The target was a response regulator receiver protein from Herpetosiphon.

Target sequence: MLKSKEAGIATLVVIEDQPDTLLIIRSTLHQQGHQLHFFPNGRVATAQAVQALHPALILLDVQLPDQSGFDLIGSLRSIAPCIALTGFSDMSIVERAKALGFFGFLGKPIRPAYFPQQISRLLAGEAVWEHTWAGDVPVPIFS

Starting nanobody, numbered sequentially along the chain: EVQLVESGGGVVQPGGSLRLSCVASRITFRLPFMAWYRQTPGNQRDWLATITSSGLTGYADSVKGRFTVSRDNAKNTVYLQMNSLRPEDTALYYCRDEWTDYWGQGTLVTVSS

Computed backbone of the complex, before any changes:
Amino acid sequence: MLKSKEAGIATLVVIEDQPDTLLIIRSTLHQQGHQLHFFPNGRVATAQAVQALHPALILLDVQLPDQSGFDLIGSLRSIAPCIALTGFSDMSIVERAKALGFFGFLGKPIRPAYFPQQISRLLAGEAVWEHTWAGDVPVPIFS
Amino acid sequence: EVQLVESGGGVVQPGGSLRLSCVASRITFRLPFMAWYRQTPGNQRDWLATITSSGLTGYADSVKGRFTVSRDNAKNTVYLQMNSLRPEDTALYYCRDEWTDYWGQGTLVTVSS
Repeated sequence: MLKSKEAGIATLVVIEDQPDTLLIIRSTLHQQGHQLHFFPNGRVATAQAVQALHPALILLDVQLPDQSGFDLIGSLRSIAPCIALTGFSDMSIVERAKALGFFGFLGKPIRPAYFPQQISRLLAGEAVWEHTWAGDVPVPIFS
Repeated sequence: EVQLVESGGGVVQPGGSLRLSCVASRITFRLPFMAWYRQTPGNQRDWLATITSSGLTGYADSVKGRFTVSRDNAKNTVYLQMNSLRPEDTALYYCRDEWTDYWGQGTLVTVSS
């Protein structure tokens, strides 16, 4: 379909409570042409508020201060593909994200050299499940 | 219910400077995630610069090195210092609270010889 090619209406929602992380996302993606909408928590990022934006992807930090992002996926996954965003190293977290219906999984820290391609692949319908191993390059979690 | 009011726009020659201000009202302190955008007729609003409550800043490539975002928390004000202005910087400039998606009404900057 045309989701990744919809100039000016390709909307990404990011639910993340750290403004500095959001600035990195903004700076890294500014030339890609995406419309970015940021929410600090699940209380503000209601299913209704998110649905009204018609997002192509929802990036969801699973380590939010008020509730786990795992608690939010149930209402959000019917709106758009949800991508787990976390600084985890535990495969049990990855397996839980998959079981709960996340479409993708991106490990923190966000790597500016790779993040635009990860987003482009997700928008093209590829289920991207990658983490930053100790070597700084995102690698697939599953073969 | 946040209100954002931009000011400081005007007409300036190429190479000149302007300082824009964005005053926030109906919020008692801290604006954790504030940005400047600009818009030319027929186009979408382009992101220019962001400043966080910690003072971290980021810039679009087109303005990096020429524009500086700063903030005065005591005055609930965010600034955009624009130097070395070019005709292509002519636009309506907006400030935005990125977390609440509130926009100001905009202030017009015209760079012409």

All structures and changes in binding described here were computed, not measured.

## Design 1: Thr52Arg

Thr52, in the binder's CDR2, lay against target Pro19 and Leu23 and hydrogen-bonded to Asp20. Swapping it for arginine gave a far poorer predicted binder than the starting design, which remained the baseline. The variant could not be placed reliably on the target. A long, charged side chain probably did not fit where threonine had sat close against the helix, even with an acidic residue nearby.

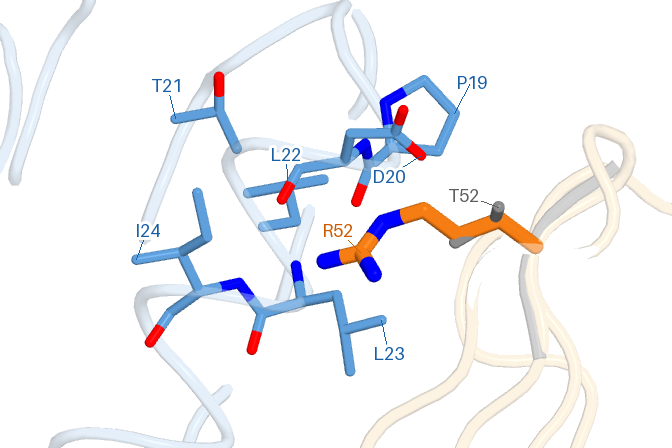
Thr52Arg laid onto the earlier pose, with the old side chain in gray, the new one in orange and target residues, including Pro19, Asp20 and Leu23, in blue. These views use one predicted model apiece and draw its polar contacts as dashes; the discussion ignores those that don't recur across predictions.

## Design 2: Pro32Lys

Pro32 in CDR1 only grazed target Pro19. With lysine in its place, the modelled interaction got stronger, and this design became the baseline. Lys32 made the same marginal contact, so the contacts did not explain the gain. Removing proline's backbone constraint may have helped the loop.

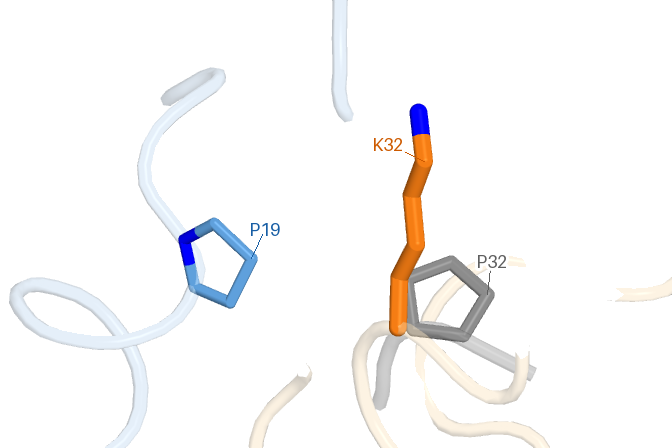
Pro32Lys beside target Pro19.

## Design 3: Thr57Ser

Thr57 in CDR2, which brushed target Leu23, was shortened to serine. Predicted binding was essentially unchanged, and the swap was not kept. Ser57 touched Leu23 just as lightly, suggesting that threonine's methyl group contributed little.

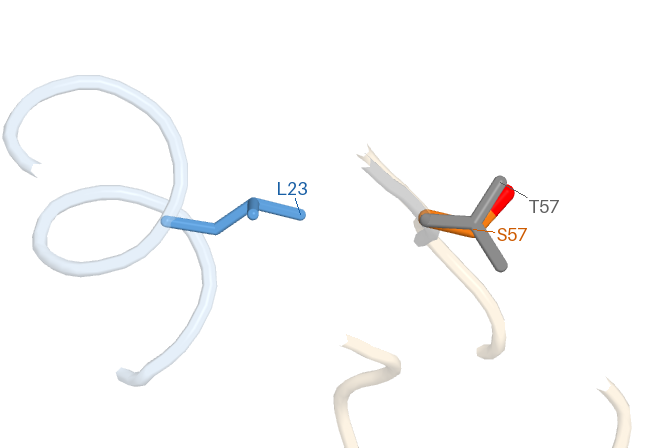
Thr57Ser beside target Leu23.

## Design 4: Phe29Ser

This swap replaced a CDR1 phenylalanine that had no persistent contact with the target. The design was predicted to bind better and became the baseline, retaining Lys32. Ser29 also stayed clear of the target, but binder framework residue Gln44 gained a hydrogen bond to target Gln35. The benefit was presumably indirect, perhaps through a change in loop shape or in how the nanobody sat.

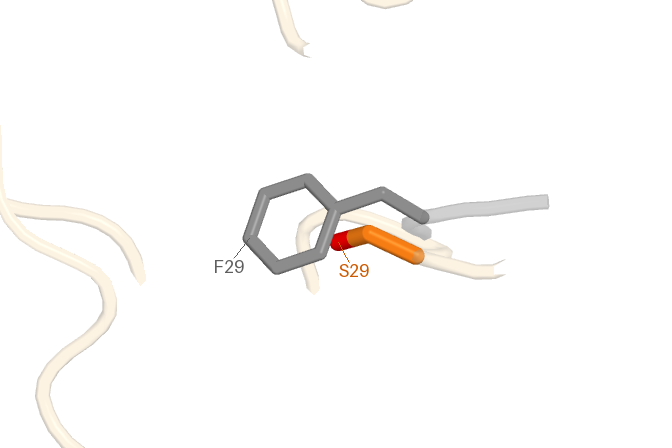
Phe29Ser, with no target residue near enough to be drawn.

## Design 5: Leu56Phe

Leu56 in CDR2 rested on target Asp20 and Leu23. The modelled interface deteriorated when it became phenylalanine, so leucine stayed. Phe56 still met Asp20 but lost Leu23. The flat, rigid ring apparently fitted that hydrophobic neighbour less well than a branched aliphatic side chain did.

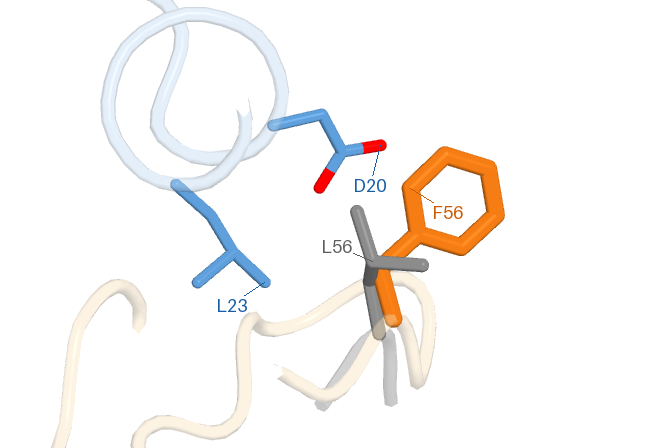
Leu56Phe with target Asp20 and Leu23.

## Design 6: Thr100Arg

Thr100 in CDR3 made no lasting contact with the target. The arginine variant was predicted to bind worse than the baseline and was set aside. Arg100 did not engage the target either, leaving no direct explanation, although its added bulk or charge could have disturbed the loop.

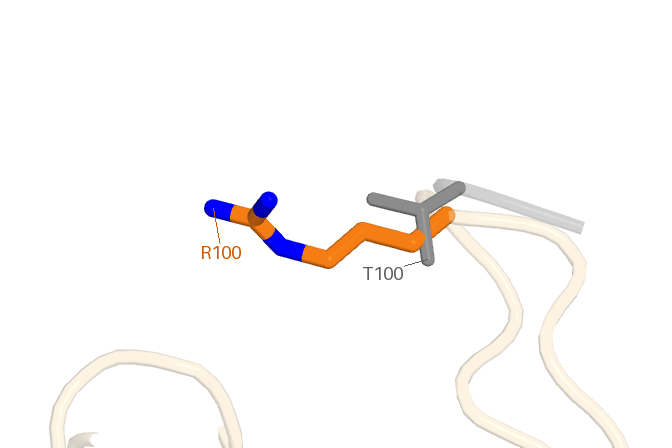
Thr100Arg, with no target residue within drawing range.

## Design 7: Phe33Ala and Trp99Tyr

Two aromatic residues were swapped together. Phe33 in CDR1 had contacted target Pro19, Leu22 and Phe38, while Trp99 in CDR3 had covered those same residues along with Asp17, Phe39 and Pro40. The modelled interface improved, and both swaps entered the baseline.

Ala33 touched only Leu22. Tyr99 kept the packing against Leu22, Phe38, Phe39 and Pro40 and formed hydrogen bonds to the backbone of target Glu16 and Asp17. Elsewhere, binder Lys32, Trp47 and Glu98 gained contacts with target Pro19, Ser27 and Leu22, respectively. Less bulk may have let the surfaces settle closer, with tyrosine adding a polar anchor at the edge of a hydrophobic patch. Neither swap was tested alone, so the gain belonged to the pair.

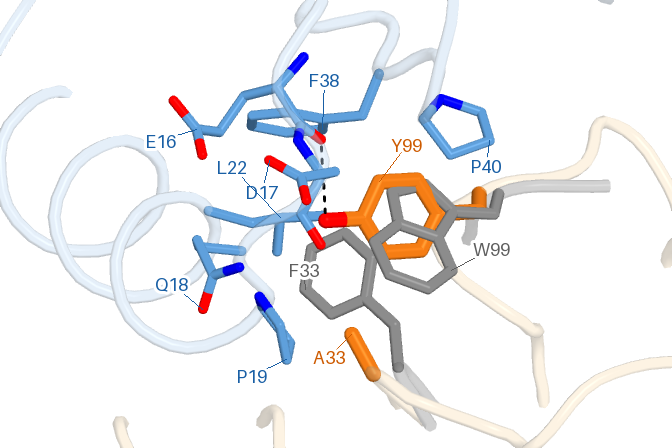
Phe33Ala and Trp99Tyr among target residues including Glu16, Asp17, Pro19, Leu22, Phe38 and Pro40.

## Design 8: Tyr99Arg

Arginine replaced binder Tyr99, which had linked the target's Glu16 and Asp17 backbone to the hydrophobic patch around Phe38. The modelled interaction got much weaker, and the baseline was retained. Arg99 reached Leu22 and Pro40 but lost the backbone hydrogen bonds and the contacts with Phe38 and Phe39. Binder Ala33 and Glu98 also shifted from target Leu22 to Pro19 and Phe38, respectively. Positive charge near acidic residues seemed a poor substitute for a ring and a well-placed hydroxyl.

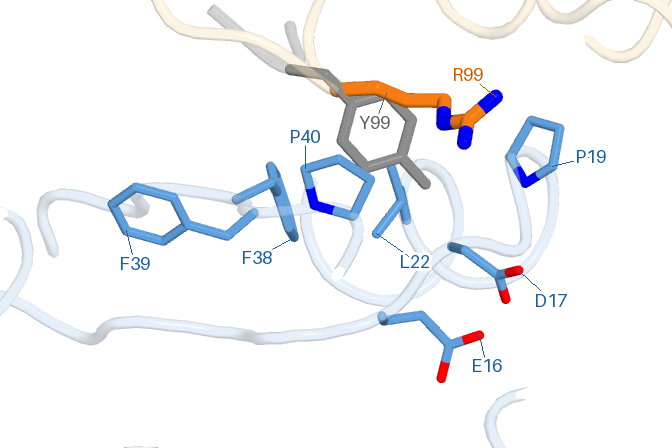
Tyr99Arg with target Glu16, Asp17, Pro19, Leu22, Phe38, Phe39 and Pro40.

## Design 9: Ala33Arg

Binder Ala33, in contact with target Leu22, was enlarged to arginine. This design was predicted to bind far worse and was dropped. No dependable binding arrangement emerged, so its contacts could not be assigned. The largely hydrophobic surroundings were probably unable to accommodate a long, charged side chain.

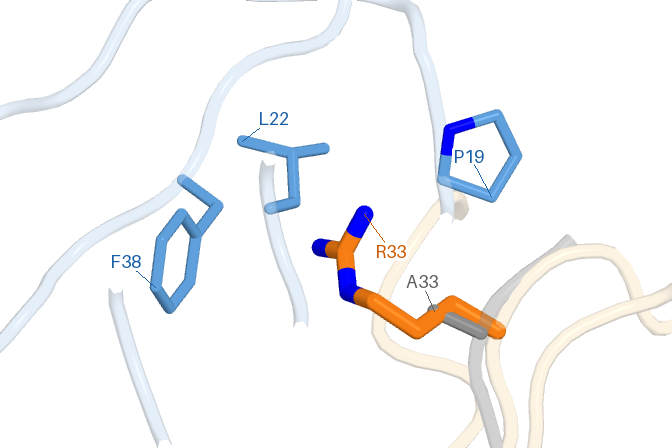
Ala33Arg with target Pro19, Leu22 and Phe38.

## Design 10: Thr57Tyr and Tyr99Met

These swaps altered binder Thr57, at the fringe of target Leu23, and binder Tyr99, which held both the target backbone and the hydrophobic patch. The result was a much poorer predicted binder, and neither was kept. Tyr57 still only skimmed Leu23. Met99 lay against target Asp17 and Leu22, without the hydrogen bonds or the packing on Phe38, Phe39 and Pro40. Those losses pointed to position 99 as the likelier cause, although the two effects were not separated.

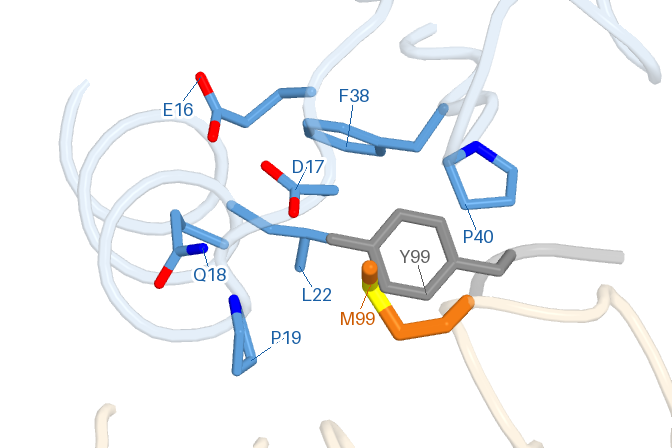
Tyr99Met among target residues including Glu16, Asp17, Leu22, Phe38 and Pro40.

## Design 11: Tyr99Leu

Binder Tyr99, with its bonds to the target backbone and its ring on the patch around Phe38, was next swapped for leucine. The modelled interaction got weaker, and tyrosine remained. Leu99 contacted only target Leu22 and Pro40. Hydrophobic character alone appeared insufficient, since leucine lacked both the ring's reach and a hydrogen-bonding group.

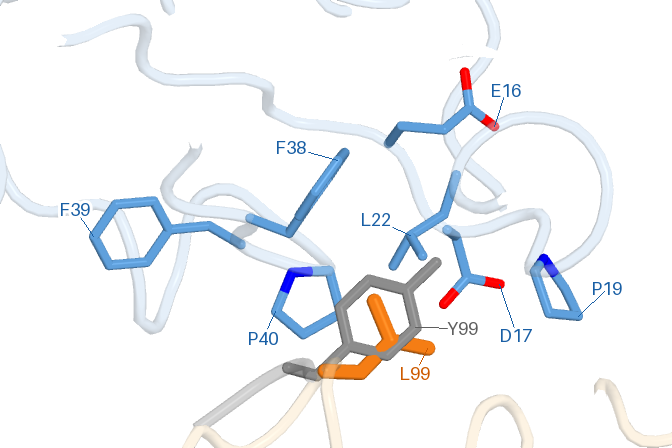
Tyr99Leu with target Glu16, Asp17, Pro19, Leu22, Phe38, Phe39 and Pro40.

## Design 12: Arg96Phe

Arg96 in CDR3 sat close to target Arg26, bringing like charges together. With phenylalanine there, the design was predicted to bind worse and was not adopted. Phe96 made only glancing contact with Arg26. Binder Tyr99 gained contact with target Pro19, but the hydrogen bond from binder Gln44 to target Gln35 disappeared. Any relief of repulsion was apparently outweighed, possibly because Arg96 helped to hold CDR3 in shape.

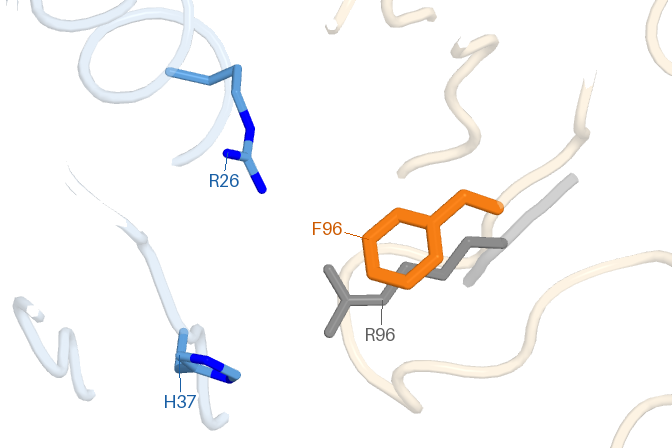
Arg96Phe with target Arg26 and His37.

## Design 13: Thr50Ser and Glu98Ala

Both swaps trimmed binder side chains. Thr50 in CDR2 had rested on target Leu23, and Glu98 in CDR3 had touched target Leu22 and formed a salt bridge with Arg26. The modelled interface deteriorated sharply, leaving the baseline in place. The variant's position on the target was too uncertain to define contacts. Removing Arg26's charge partner was a plausible cause, but reduced packing at position 50 could also have contributed.

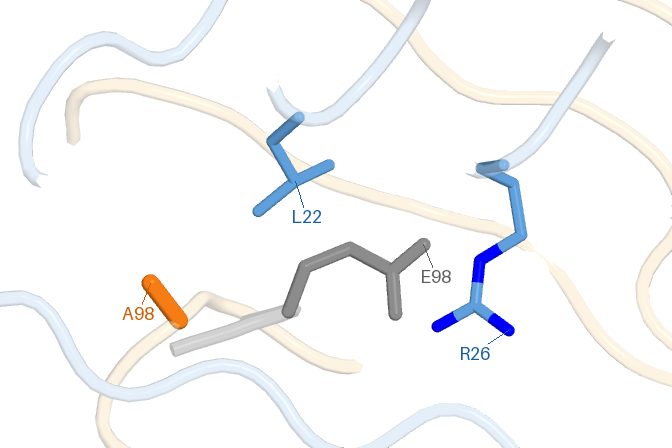
Glu98Ala laid onto the earlier pose, with target Leu22 and Arg26.

## Design 14: Thr57Asn

Asparagine was substituted for binder Thr57, which scarcely reached target Leu23. The design was predicted to bind about as well as the baseline, and threonine was kept. Asn57 was equally peripheral. As with serine, the exact choice of small polar residue seemed to matter little here.

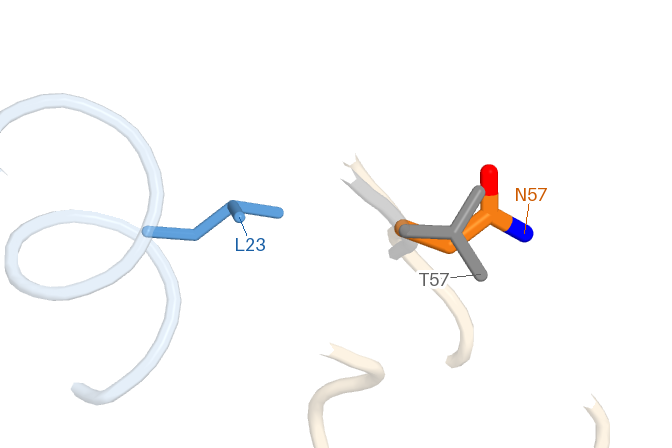
Thr57Asn beside target Leu23.

## Design 15: Ala33Tyr and Thr100Arg

This design enlarged binder Ala33, which touched target Leu22, and binder Thr100, which had no stable target contact. It was a far poorer predicted binder and was discarded. Tyr33 contacted target Pro19, Leu22, Leu23 and Phe38 and hydrogen-bonded to Arg26, while Arg100 remained unengaged. However, binder Trp47 lost target Ser27, and binder Glu98 lost Leu22.

Both lost contacts had been gained in design 7, so a ring at position 33 may have propped the surfaces apart despite its own interactions. Thr100Arg had already been unfavorable alone on an earlier baseline, so the decline could not be assigned solely to Tyr33.

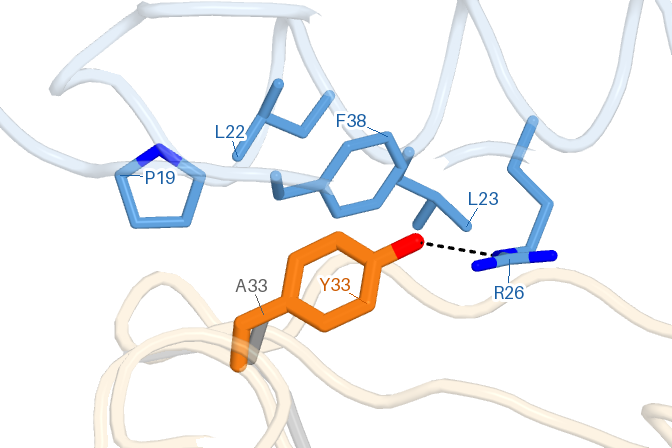
Ala33Tyr with target Pro19, Leu22, Leu23, Arg26 and Phe38.

## Design 16: Asp101Pro

Asp101 in CDR3 lightly touched target His37. The modelled interaction held roughly steady with proline there, and the baseline was unchanged. Pro101 had no persistent target contact, suggesting that the brush with His37 had counted for little.

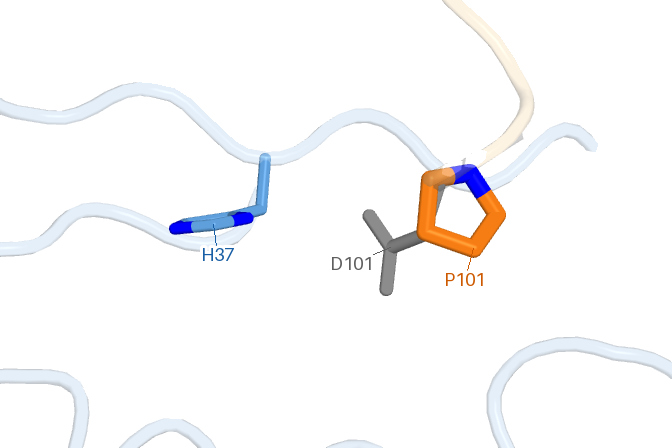
Asp101Pro with target His37.

## Final design and predicted preferences

Design 7 was the best overall, carrying Phe29Ser, Pro32Lys, Phe33Ala and Trp99Tyr. It was predicted to bind far better than the starting nanobody, and its interface was modelled with confidence.

Final sequence: EVQLVESGGGVVQPGGSLRLSCVASRITSRLKAMAWYRQTPGNQRDWLATITSSGLTGYADSVKGRFTVSRDNAKNTVYLQMNSLRPEDTALYYCRDEYTDYWGQGTLVTVSS

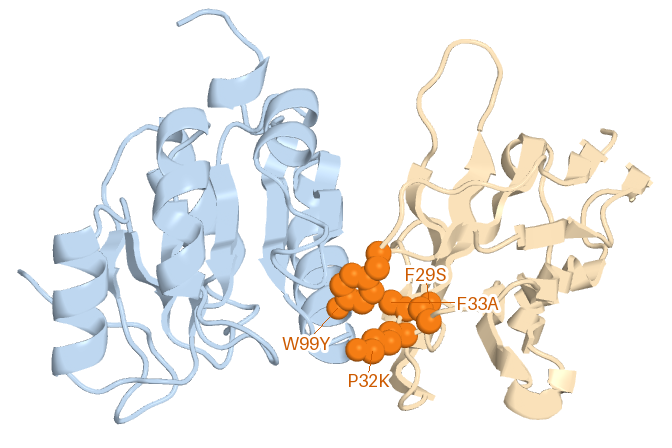
The whole final complex, with the target in pale blue, the binder in pale orange and the side chains that differ from the start as orange spheres.

The predictions favored tyrosine at binder position 99, paired with a small alanine at 33. The ring covered target Leu22, Phe38, Phe39 and Pro40, while the residue also bonded to the Glu16 and Asp17 backbone. In CDR2, compact Thr52 and aliphatic Leu56 suited the helix around target Asp20 and Leu23, supported by Thr50 and Ser54. Target Arg26 was held by the binder's acidic Glu98 and framework Tyr37 and Trp47, although none was tested individually. Binder Ser29 and Lys32 were favored for less clear reasons, and position 57 tolerated small polar swaps, as 101 did proline.

The predictions argued against arginine at binder positions 33, 52, 99 and 100, non-aromatic replacements for Tyr99, phenylalanine at 56 or 96, and trimming Thr50 and Glu98 together. Overall, they favored closely fitting side chains with well-placed polar groups over added bulk.